Engineer: Which surface of the RES domain-containing protein does this nanobody cover? Both chains are numbered sequentially, without an antibody scheme.

Target: MNIYRIAKTKYINDLSGEGARLYGGRWNKKGTAVIYFSEHLSLCVLEMLTRLDYEDLSEGFMFLEAEIPSSLLSHLPNPEKVSLFWRNNPPISNTQEYSSNFLLEKNSLGFSIPSAVLPNERNIILNPFHKDFSSFKILQTGTLELDARIYN

Starting nanobody: EVQLVESGGGLVQPGGSLRLSCAASGFTFSDYWMSWVRQAPGKGLEWVADIDEDGSDSYYVDSVKGRFTISRDNAKKSLYLQMNSLRAEDTAVYYCARVIFIPMLNSPSYHRGQGTLVTVSS

Predicted complex (target, then binder):
Amino acid sequence: MNIYRIAKTKYINDLSGEGARLYGGRWNKKGTAVIYFSEHLSLCVLEMLTRLDYEDLSEGFMFLEAEIPSSLLSHLPNPEKVSLFWRNNPPISNTQEYSSNFLLEKNSLGFSIPSAVLPNERNIILNPFHKDFSSFKILQTGTLELDARIYN
Amino acid sequence: EVQLVESGGGLVQPGGSLRLSCAASGFTFSDYWMSWVRQAPGKGLEWVADIDEDGSDSYYVDSVKGRFTISRDNAKKSLYLQMNSLRAEDTAVYYCARVIFIPMLNSPSYHRGQGTLVTVSS
């Protein structure tokens, strides 16, 4: 399956998961290194737009398209089984603890989960230190070019 | 409404010291990492230091390690930067910033205040 990420030029090839390890995210605790992807490049853009000011969006971004065998991914249950408030901002500890424990307990390469921004589509969370991460293939990187009306 | 108000900048000689302060309001201060970032004349924004929610961990750009100390007081909703052994290259507008990490971007974003000018000159 194809998965997508966006980042500034100097970070687009950083697959260490260090940012998520330091800060935590919706689906990882601080201390657990993971990389967040989306199943669609447009979902990456939507996720970005919920958090960035217009000026930050103008600083030049790249996209990364990659391939991973979908058979290596687990599917988390319906997020509402973890908490009815799984879409809250800021993220709640329930989703962070559930997914971090899931990764440790299952020894999984990663998992797919609904987007809190657009729940009809999925984000993919990968463990970059898993032995099966060698199956991750970068297909391309390129400049992220958005219509100027998105920035207004 | 999020507000960050920096103070403590000024003119100082090389080898001198300054202490920057930042008053935060409009958000739960203790829920966020805080940062100092700076912009030298004619240059882009440079990250200087981060501090986590309770102040237990701090991180610095290599050029300021051992000279600068970031600290916070969550009861006063205040962020500080103690700057010692100042050099001409430290001349910049210094911004207090709330750190926003966006996992899809693999990097933090910095919501910054108006800044305070630090000039290091003989």

Analyst: It covers several helices and the strands and loops beside them, mostly through CDR3. Binder Phe101 lies against target Gly19, Ala20 and Tyr23, while binder Pro103 and Met104 meet target Tyr36, and binder Leu105 occupies a hydrophobic patch. From CDR1, Trp33 rests on target Leu22 and Tyr23, and from CDR2, Glu53 forms a salt bridge with target Lys30.

All structures and outcomes here come from computation, not experiment. Each mutant is built on and compared with the reference, the best design so far.

Engineer: How does I100V with L105M affect complex formation?

Analyst: It is predicted to be largely unaffected, so the start remains the reference. In CDR3, Val100 leans on target Arg51, which isoleucine only grazes. Met105 keeps leucine's contacts with target Ile6, Met48 and Phe61 but loses Leu52. Both mutations preserve hydrophobic character, which may explain the tolerance.

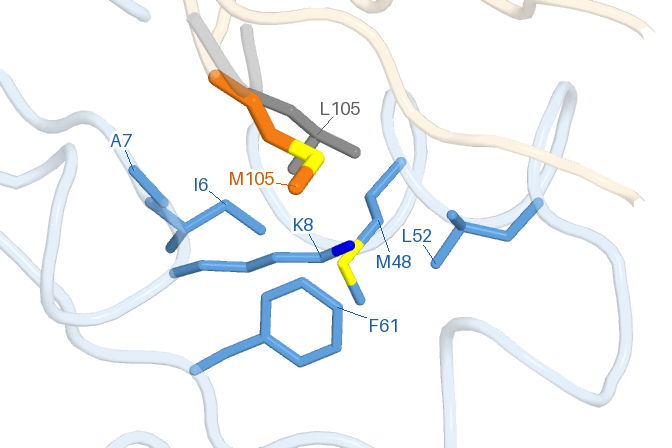
L105M beside target Ile6, Met48, Leu52 and Phe61, with the old side chain gray, the new one orange and target residues blue. Here and below, any dashes link polar atoms that lie close in one sampled model; only those that persist from model to model count as bonds in the text.

Engineer: Does the mutant with L105Y and H111D lose affinity?

Analyst: Yes, it is predicted to. Binder Leu105 fits its hydrophobic patch, and His111, also in CDR3, skims target Arg51 and Asp53. The mutant cannot be placed reliably. Tyrosine may be too bulky, or the new aspartate may repel target Asp53, but this pair cannot separate the two.

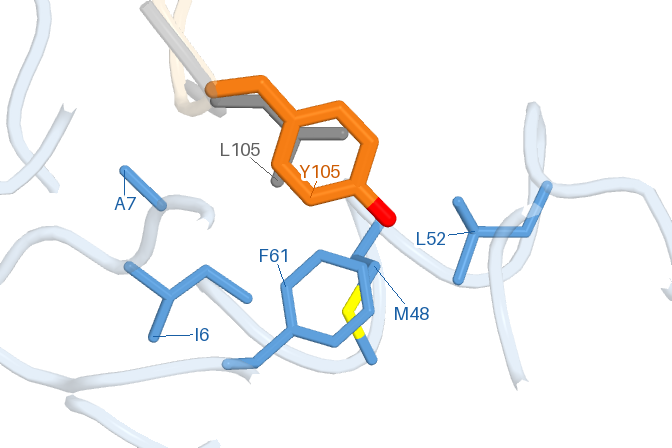
L105Y near target Ile6, Met48, Leu52 and Phe61.

Engineer: Assess whether E53Y with M104Q damages binding.

Analyst: It doesn't; predicted binding is stable. Binder Tyr53 trades the salt bridge to target Lys30 for contact with Pro90, while binder Asp57 takes over that lysine, perhaps compensating. The more polar Gln104 keeps target Tyr36 and Glu47 but gives up Phe37, Ser38 and Cys44. Neither mutation is kept.

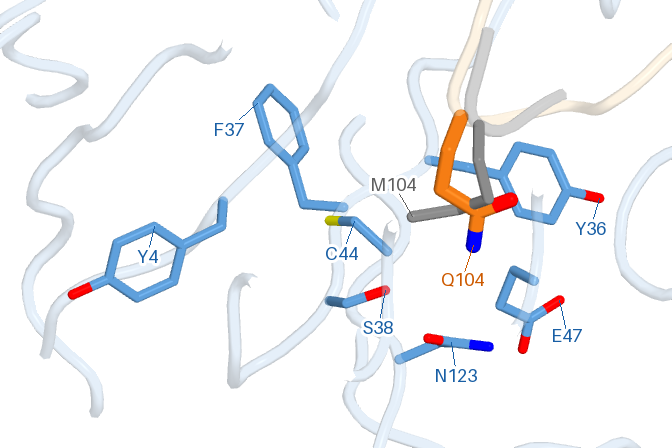
M104Q among target Tyr36, Phe37, Ser38, Cys44 and Glu47.

Engineer: Would dropping M104L with N106T from the panel mean missing a better binder?

Analyst: No, it is expected to bind about the same. In CDR3, Leu104 stays hydrophobic and retains methionine's contacts except target Ser38. Thr106 exchanges asparagine's hydrogen bond to the target Asp14 backbone for one to Arg5, and sits against target Tyr11 and Asp14. It looks like an even trade.

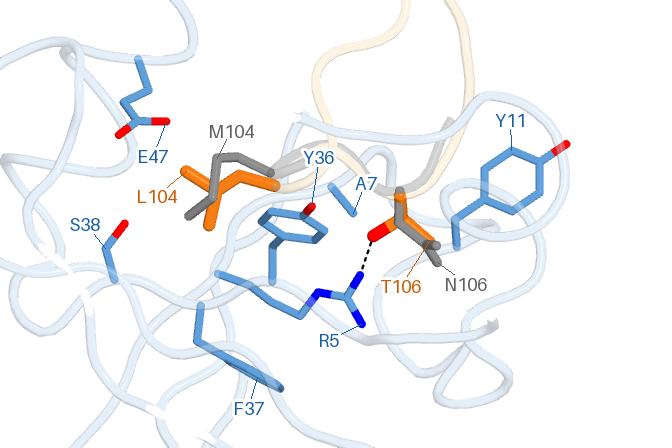
M104L and N106T with target Arg5, Tyr11, Tyr36, Phe37 and Glu47.

Engineer: Would you expect D50G with P103L to loosen the binder's hold?

Analyst: Yes, the modelled hold loosens. In the reference, CDR2 Asp50 brushes target Tyr23 and CDR3 Pro103 rests on target Tyr36. The mutant has no dependable structure, though replacing a rigid proline and introducing a glycine could both make the binder's shape less defined.

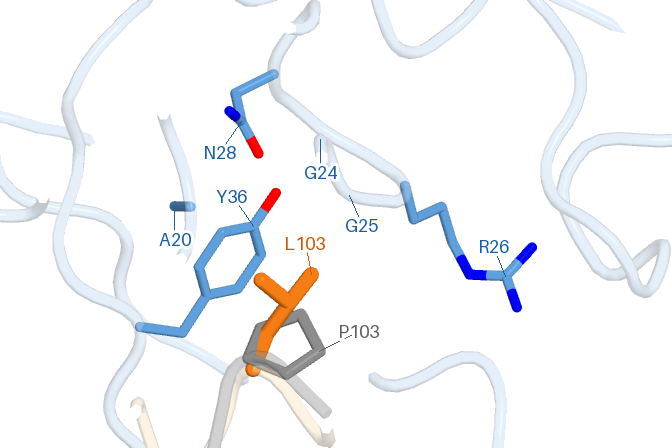
P103L near target Gly24, Gly25, Arg26 and Tyr36.

Engineer: Rate D50P with N106R: helps, hurts, or neutral?

Analyst: It hurts predicted binding badly, and the new contacts are uncertain. Binder Asp50 has little contact to lose, so proline may instead distort the backbone there. Arginine replaces the small binder residue that bonds to target Asp14, and could crowd that site or repel target Arg5. The start is still the reference.

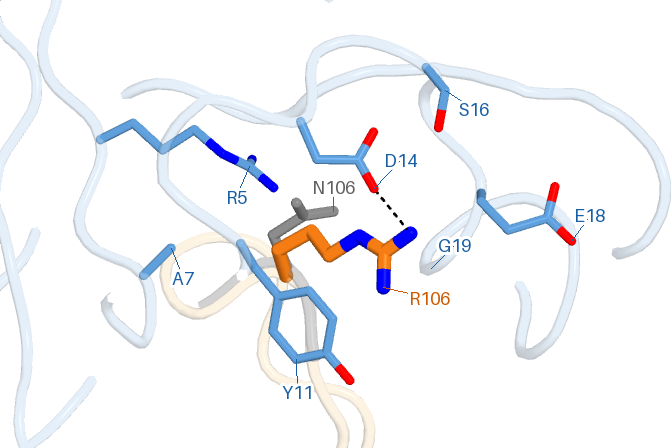
N106R beside target Arg5, Tyr11 and Asp14.

Engineer: Predict the effect of P108L with Y110R on complex formation.

Analyst: Complex formation is predicted to be favoured, and this mutant becomes the reference. In CDR3, Leu108 settles against target Tyr23, which proline hardly reaches. Binder position 110 has no steady contact before or after, and binder Ser107 eases off target Tyr11. Added hydrophobic contact might help, but neither mutation can be credited alone.

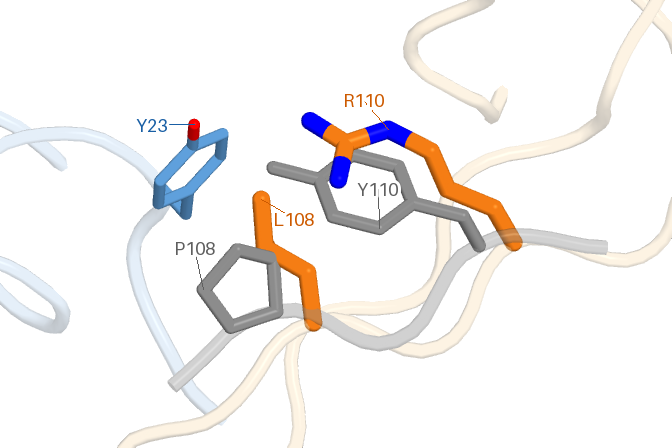
P108L and Y110R with target Tyr23.

Engineer: Does the P103E mutant lose affinity?

Analyst: No, computed affinity is preserved, and the reference stands. Binder Glu103 keeps proline's contact with target Tyr36, adding a salt bridge to target Arg51 and a hydrogen bond to the Arg26 backbone. These may just repay the cost of burying a charge and losing proline's rigidity.

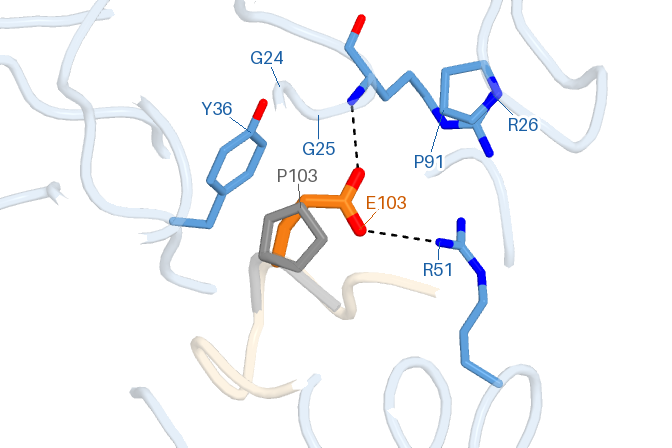
P103E among target Arg26, Tyr36 and Arg51.

Engineer: Assess whether N106D damages binding.

Analyst: It doesn't; modelled binding holds level, so the reference is unchanged. Binder Asn106 now only skims target Arg5, Tyr11, Asp14 and Gly19. Aspartate forms a salt bridge with Arg5 but also sits near the negative Asp14, so attraction and repulsion plausibly cancel in this arrangement.

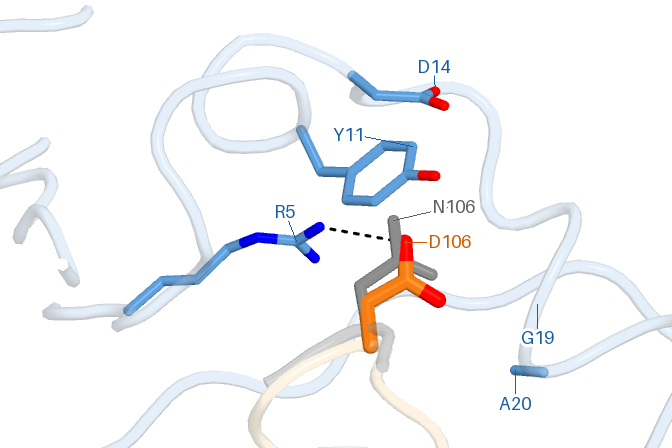
N106D near target Arg5, Tyr11, Asp14 and Gly19.

Engineer: I'm tempted to drop L105Y on its own. Would I miss a better binder?

Analyst: No, drop it; predicted binding declines sharply. Binder Leu105 nestles among target Ile6, Met48 and Leu52, whereas the tyrosine mutant finds no convincing placement. A large, rigid ring with a polar hydroxyl probably fits this patch poorly.

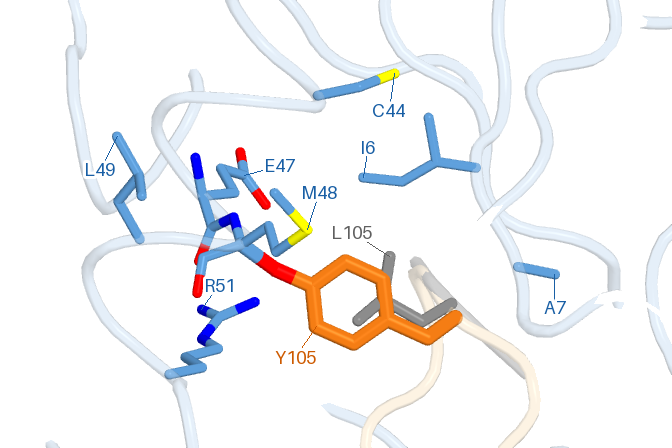
L105Y beside target Ile6, Cys44, Glu47 and Met48.

Engineer: Would you expect Y32M to loosen the hold?

Analyst: Yes, it is expected to loosen. Tyr32 in CDR1 only grazes target Pro90, and methionine makes no lasting contact. So faint a contact does not readily explain the loss.

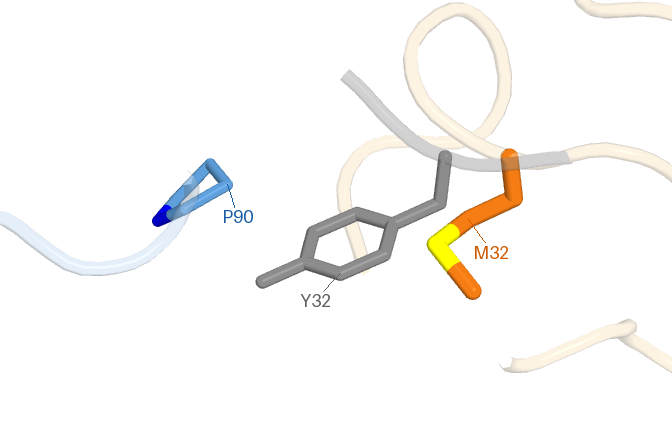
Y32M near target Pro90.

Engineer: Does P103S help, hurt, or make no difference?

Analyst: It hurts, by prediction. Binder Pro103 lies against target Tyr36, and serine's placement is unclear. Serine probably gives up the ring's packing and stiffness without the compensating salt bridge that glutamate makes.

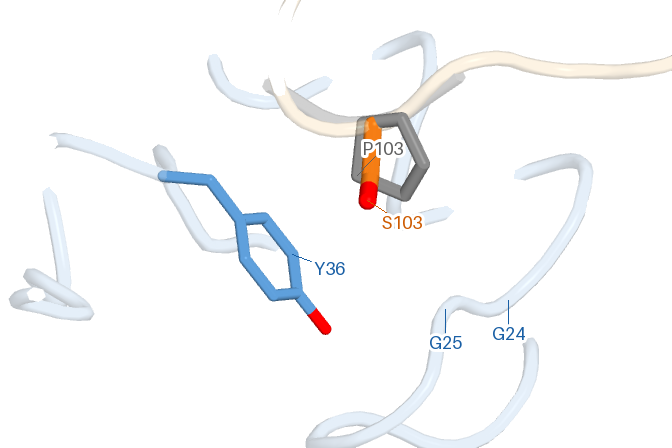
P103S with target Gly24, Gly25 and Tyr36.

Engineer: What does P103M do to complex formation?

Analyst: It is predicted to be strongly disfavoured. No trustworthy structure shows what replaces proline's contact with target Tyr36. Length alone seems an unlikely cause, since glutamate is tolerated; methionine may lack both proline's constraint and glutamate's polar bonds.

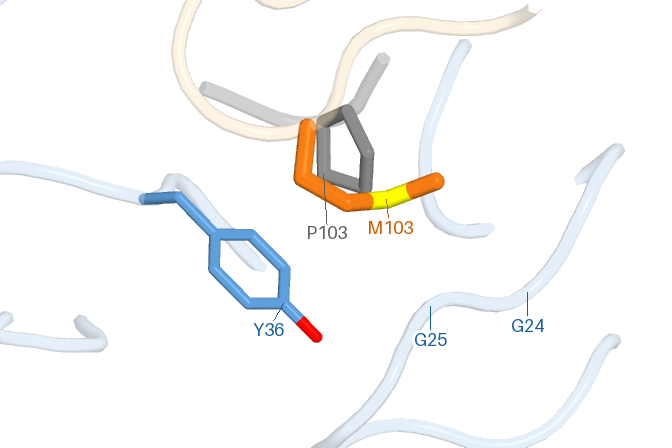
P103M with target Gly24, Gly25 and Tyr36.

Engineer: Does the W33F mutant lose affinity?

Analyst: No, predicted affinity is about the same, and tryptophan stays. In this reference, CDR1 Trp33 rests on target Tyr23. Phenylalanine keeps that contact and also meets target Lys30, suggesting that a smaller aromatic ring suffices.

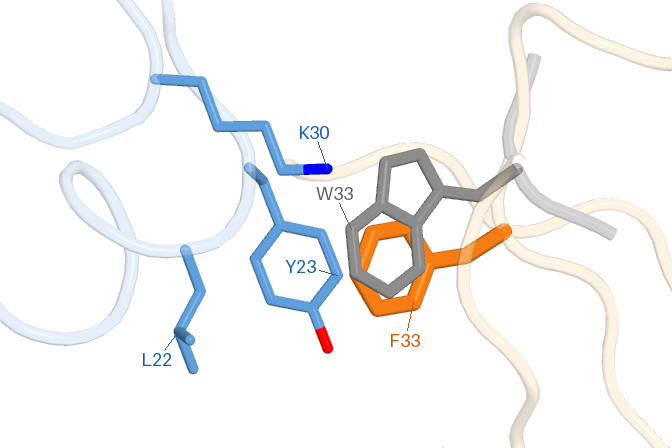
W33F beside target Leu22, Tyr23 and Lys30.

Engineer: Assess whether P103F with M104S damages binding.

Analyst: It does; computed binding suffers severely. Both original binder residues touch target Tyr36, and Met104 also reaches target Phe37, Ser38, Glu47 and Asn123. The mutant's arrangement is unresolved. Phenylalanine could crowd the loop, while serine is probably too short to fill methionine's place.

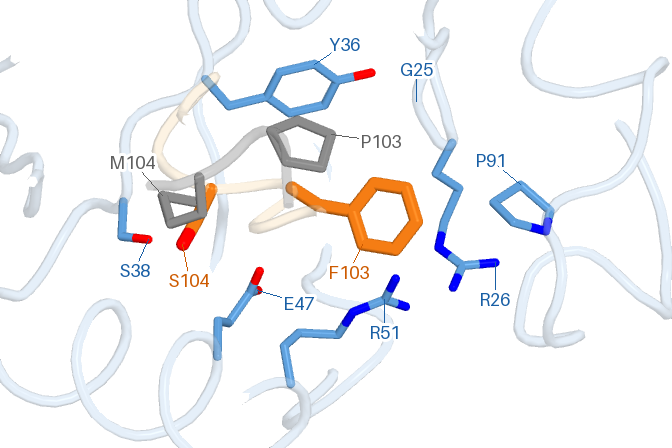
M104S and P103F among target Tyr36, Ser38, Glu47 and Arg51.

Engineer: If I drop Y32L with S107G, do I miss a better binder?

Analyst: No, binding is predicted to decline. Binder Tyr32 lightly touches target Pro90, and CDR3 Ser107 skims target Lys8 and Tyr11. With no reliable structure for the mutant, these marginal contacts explain little, although both mutants that remove the Tyr32 ring fare worse.

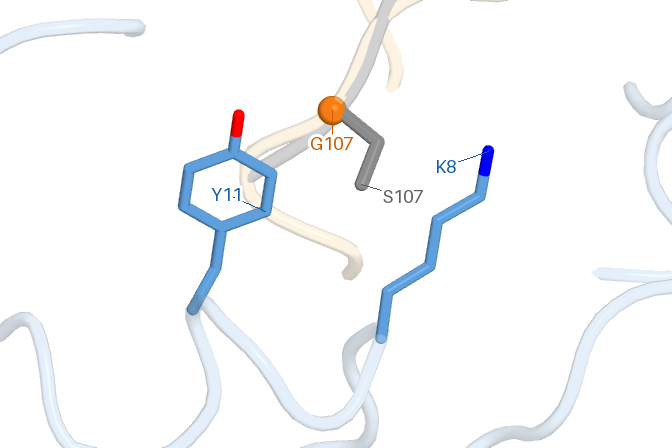
S107G near target Lys8 and Tyr11.

Engineer: Would you expect N106D with L108P to loosen the hold?

Analyst: No, the predicted hold tightens greatly, making this the reference. Where binder Asn106 makes only glancing contacts, Asp106 lies against target Gly17 and Gly19 and hydrogen-bonds to the backbone of Glu18, Gly19 and Ala20. These begin a helix, where exposed amide groups suit a negative side chain.

The restored binder Pro108 touches target Tyr23, as leucine does. Binder Trp33 and Tyr59 gain contact with target Leu22, and binder Asp50 bonds to Tyr23, while binder Met104 and Leu105 lose target Asn123 and Leu52, respectively. Since N106D is neutral alongside Leu108, proline may shape the loop so that aspartate reaches the helix.

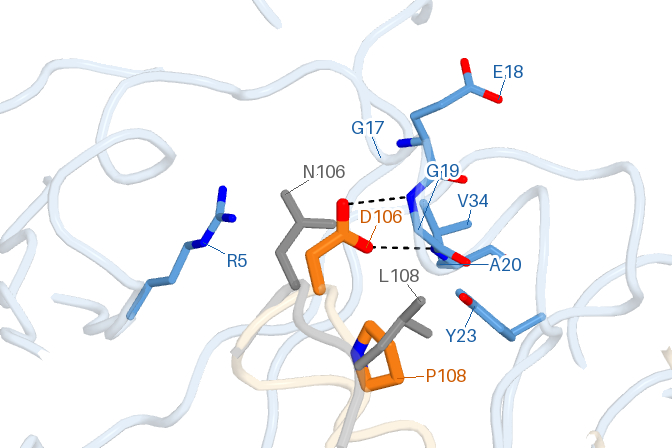
N106D and L108P with target Gly17, Glu18, Gly19, Ala20 and Tyr23.

Engineer: Rate L105M on its own: helps, hurts, or neutral?

Analyst: It helps predicted binding and is carried forward. Binder Met105 touches target Ile6, Met48 and Phe61 just as leucine does, but its neighbour Met104 gains a backbone-to-backbone hydrogen bond with target Ile6 and regains Asn123. The unbranched side chain may let the loop seat more closely. Paired with I100V on the starting design it is neutral, so the benefit seems to depend on context.

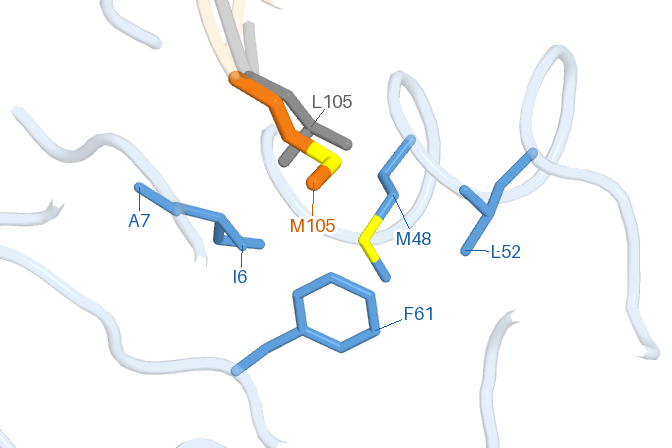
L105M among target Ile6, Met48, Leu52 and Phe61.

Engineer: Which design ranks best overall?

Analyst: The one carrying L105M, N106D and Y110R, with its original Pro108 restored. It is predicted to bind far better than the start, with a confidently modelled interface.

Final nanobody: EVQLVESGGGLVQPGGSLRLSCAASGFTFSDYWMSWVRQAPGKGLEWVADIDEDGSDSYYVDSVKGRFTISRDNAKKSLYLQMNSLRAEDTAVYYCARVIFIPMMDSPSRHRGQGTLVTVSS

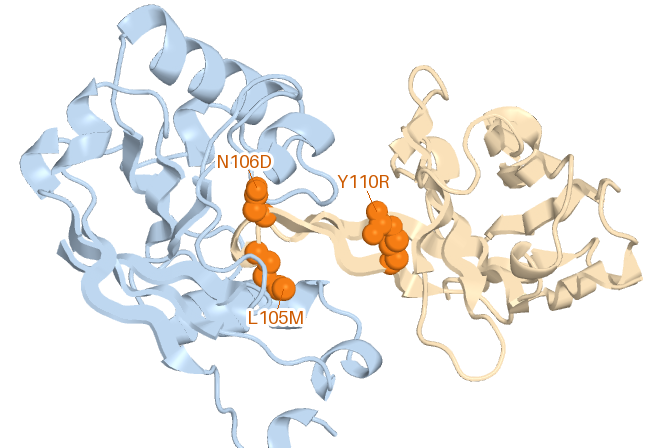
The whole final complex, with the target pale blue, the binder pale orange and the side chains that differ from the start as orange spheres.

Engineer: What does this target want from a binder?

Analyst: The predictions favour a hydrophobic CDR3 stretch followed by a polar anchor. Binder Phe101 covers the target from Gly19 to Gly25, and binder Ile102 meets target Met48, Arg51 and Leu52. Binder position 103 suits proline against target Tyr36, with glutamate tolerated. Methionine suits 104, where leucine and glutamine pass in paired mutants, and flexible methionine is preferred at 105 in the final loop. The anchor is binder Asp106 at the start of the target helix, accompanied by Pro108.

Around that core, the models favour keeping binder Tyr32 near target Pro90, an aromatic residue at binder position 33 against target Tyr23, and an acidic CDR2 partner for target Lys30. Binder Arg110 ends up hydrogen-bonded to Tyr23, though its own contribution is never isolated.

They argue against tyrosine at binder position 105, serine or methionine at 103, and methionine at 32. Leucine or phenylalanine at 103, serine at 104, arginine at 106, and glycine or proline at 50 also warrant caution, although that evidence comes only from paired mutations.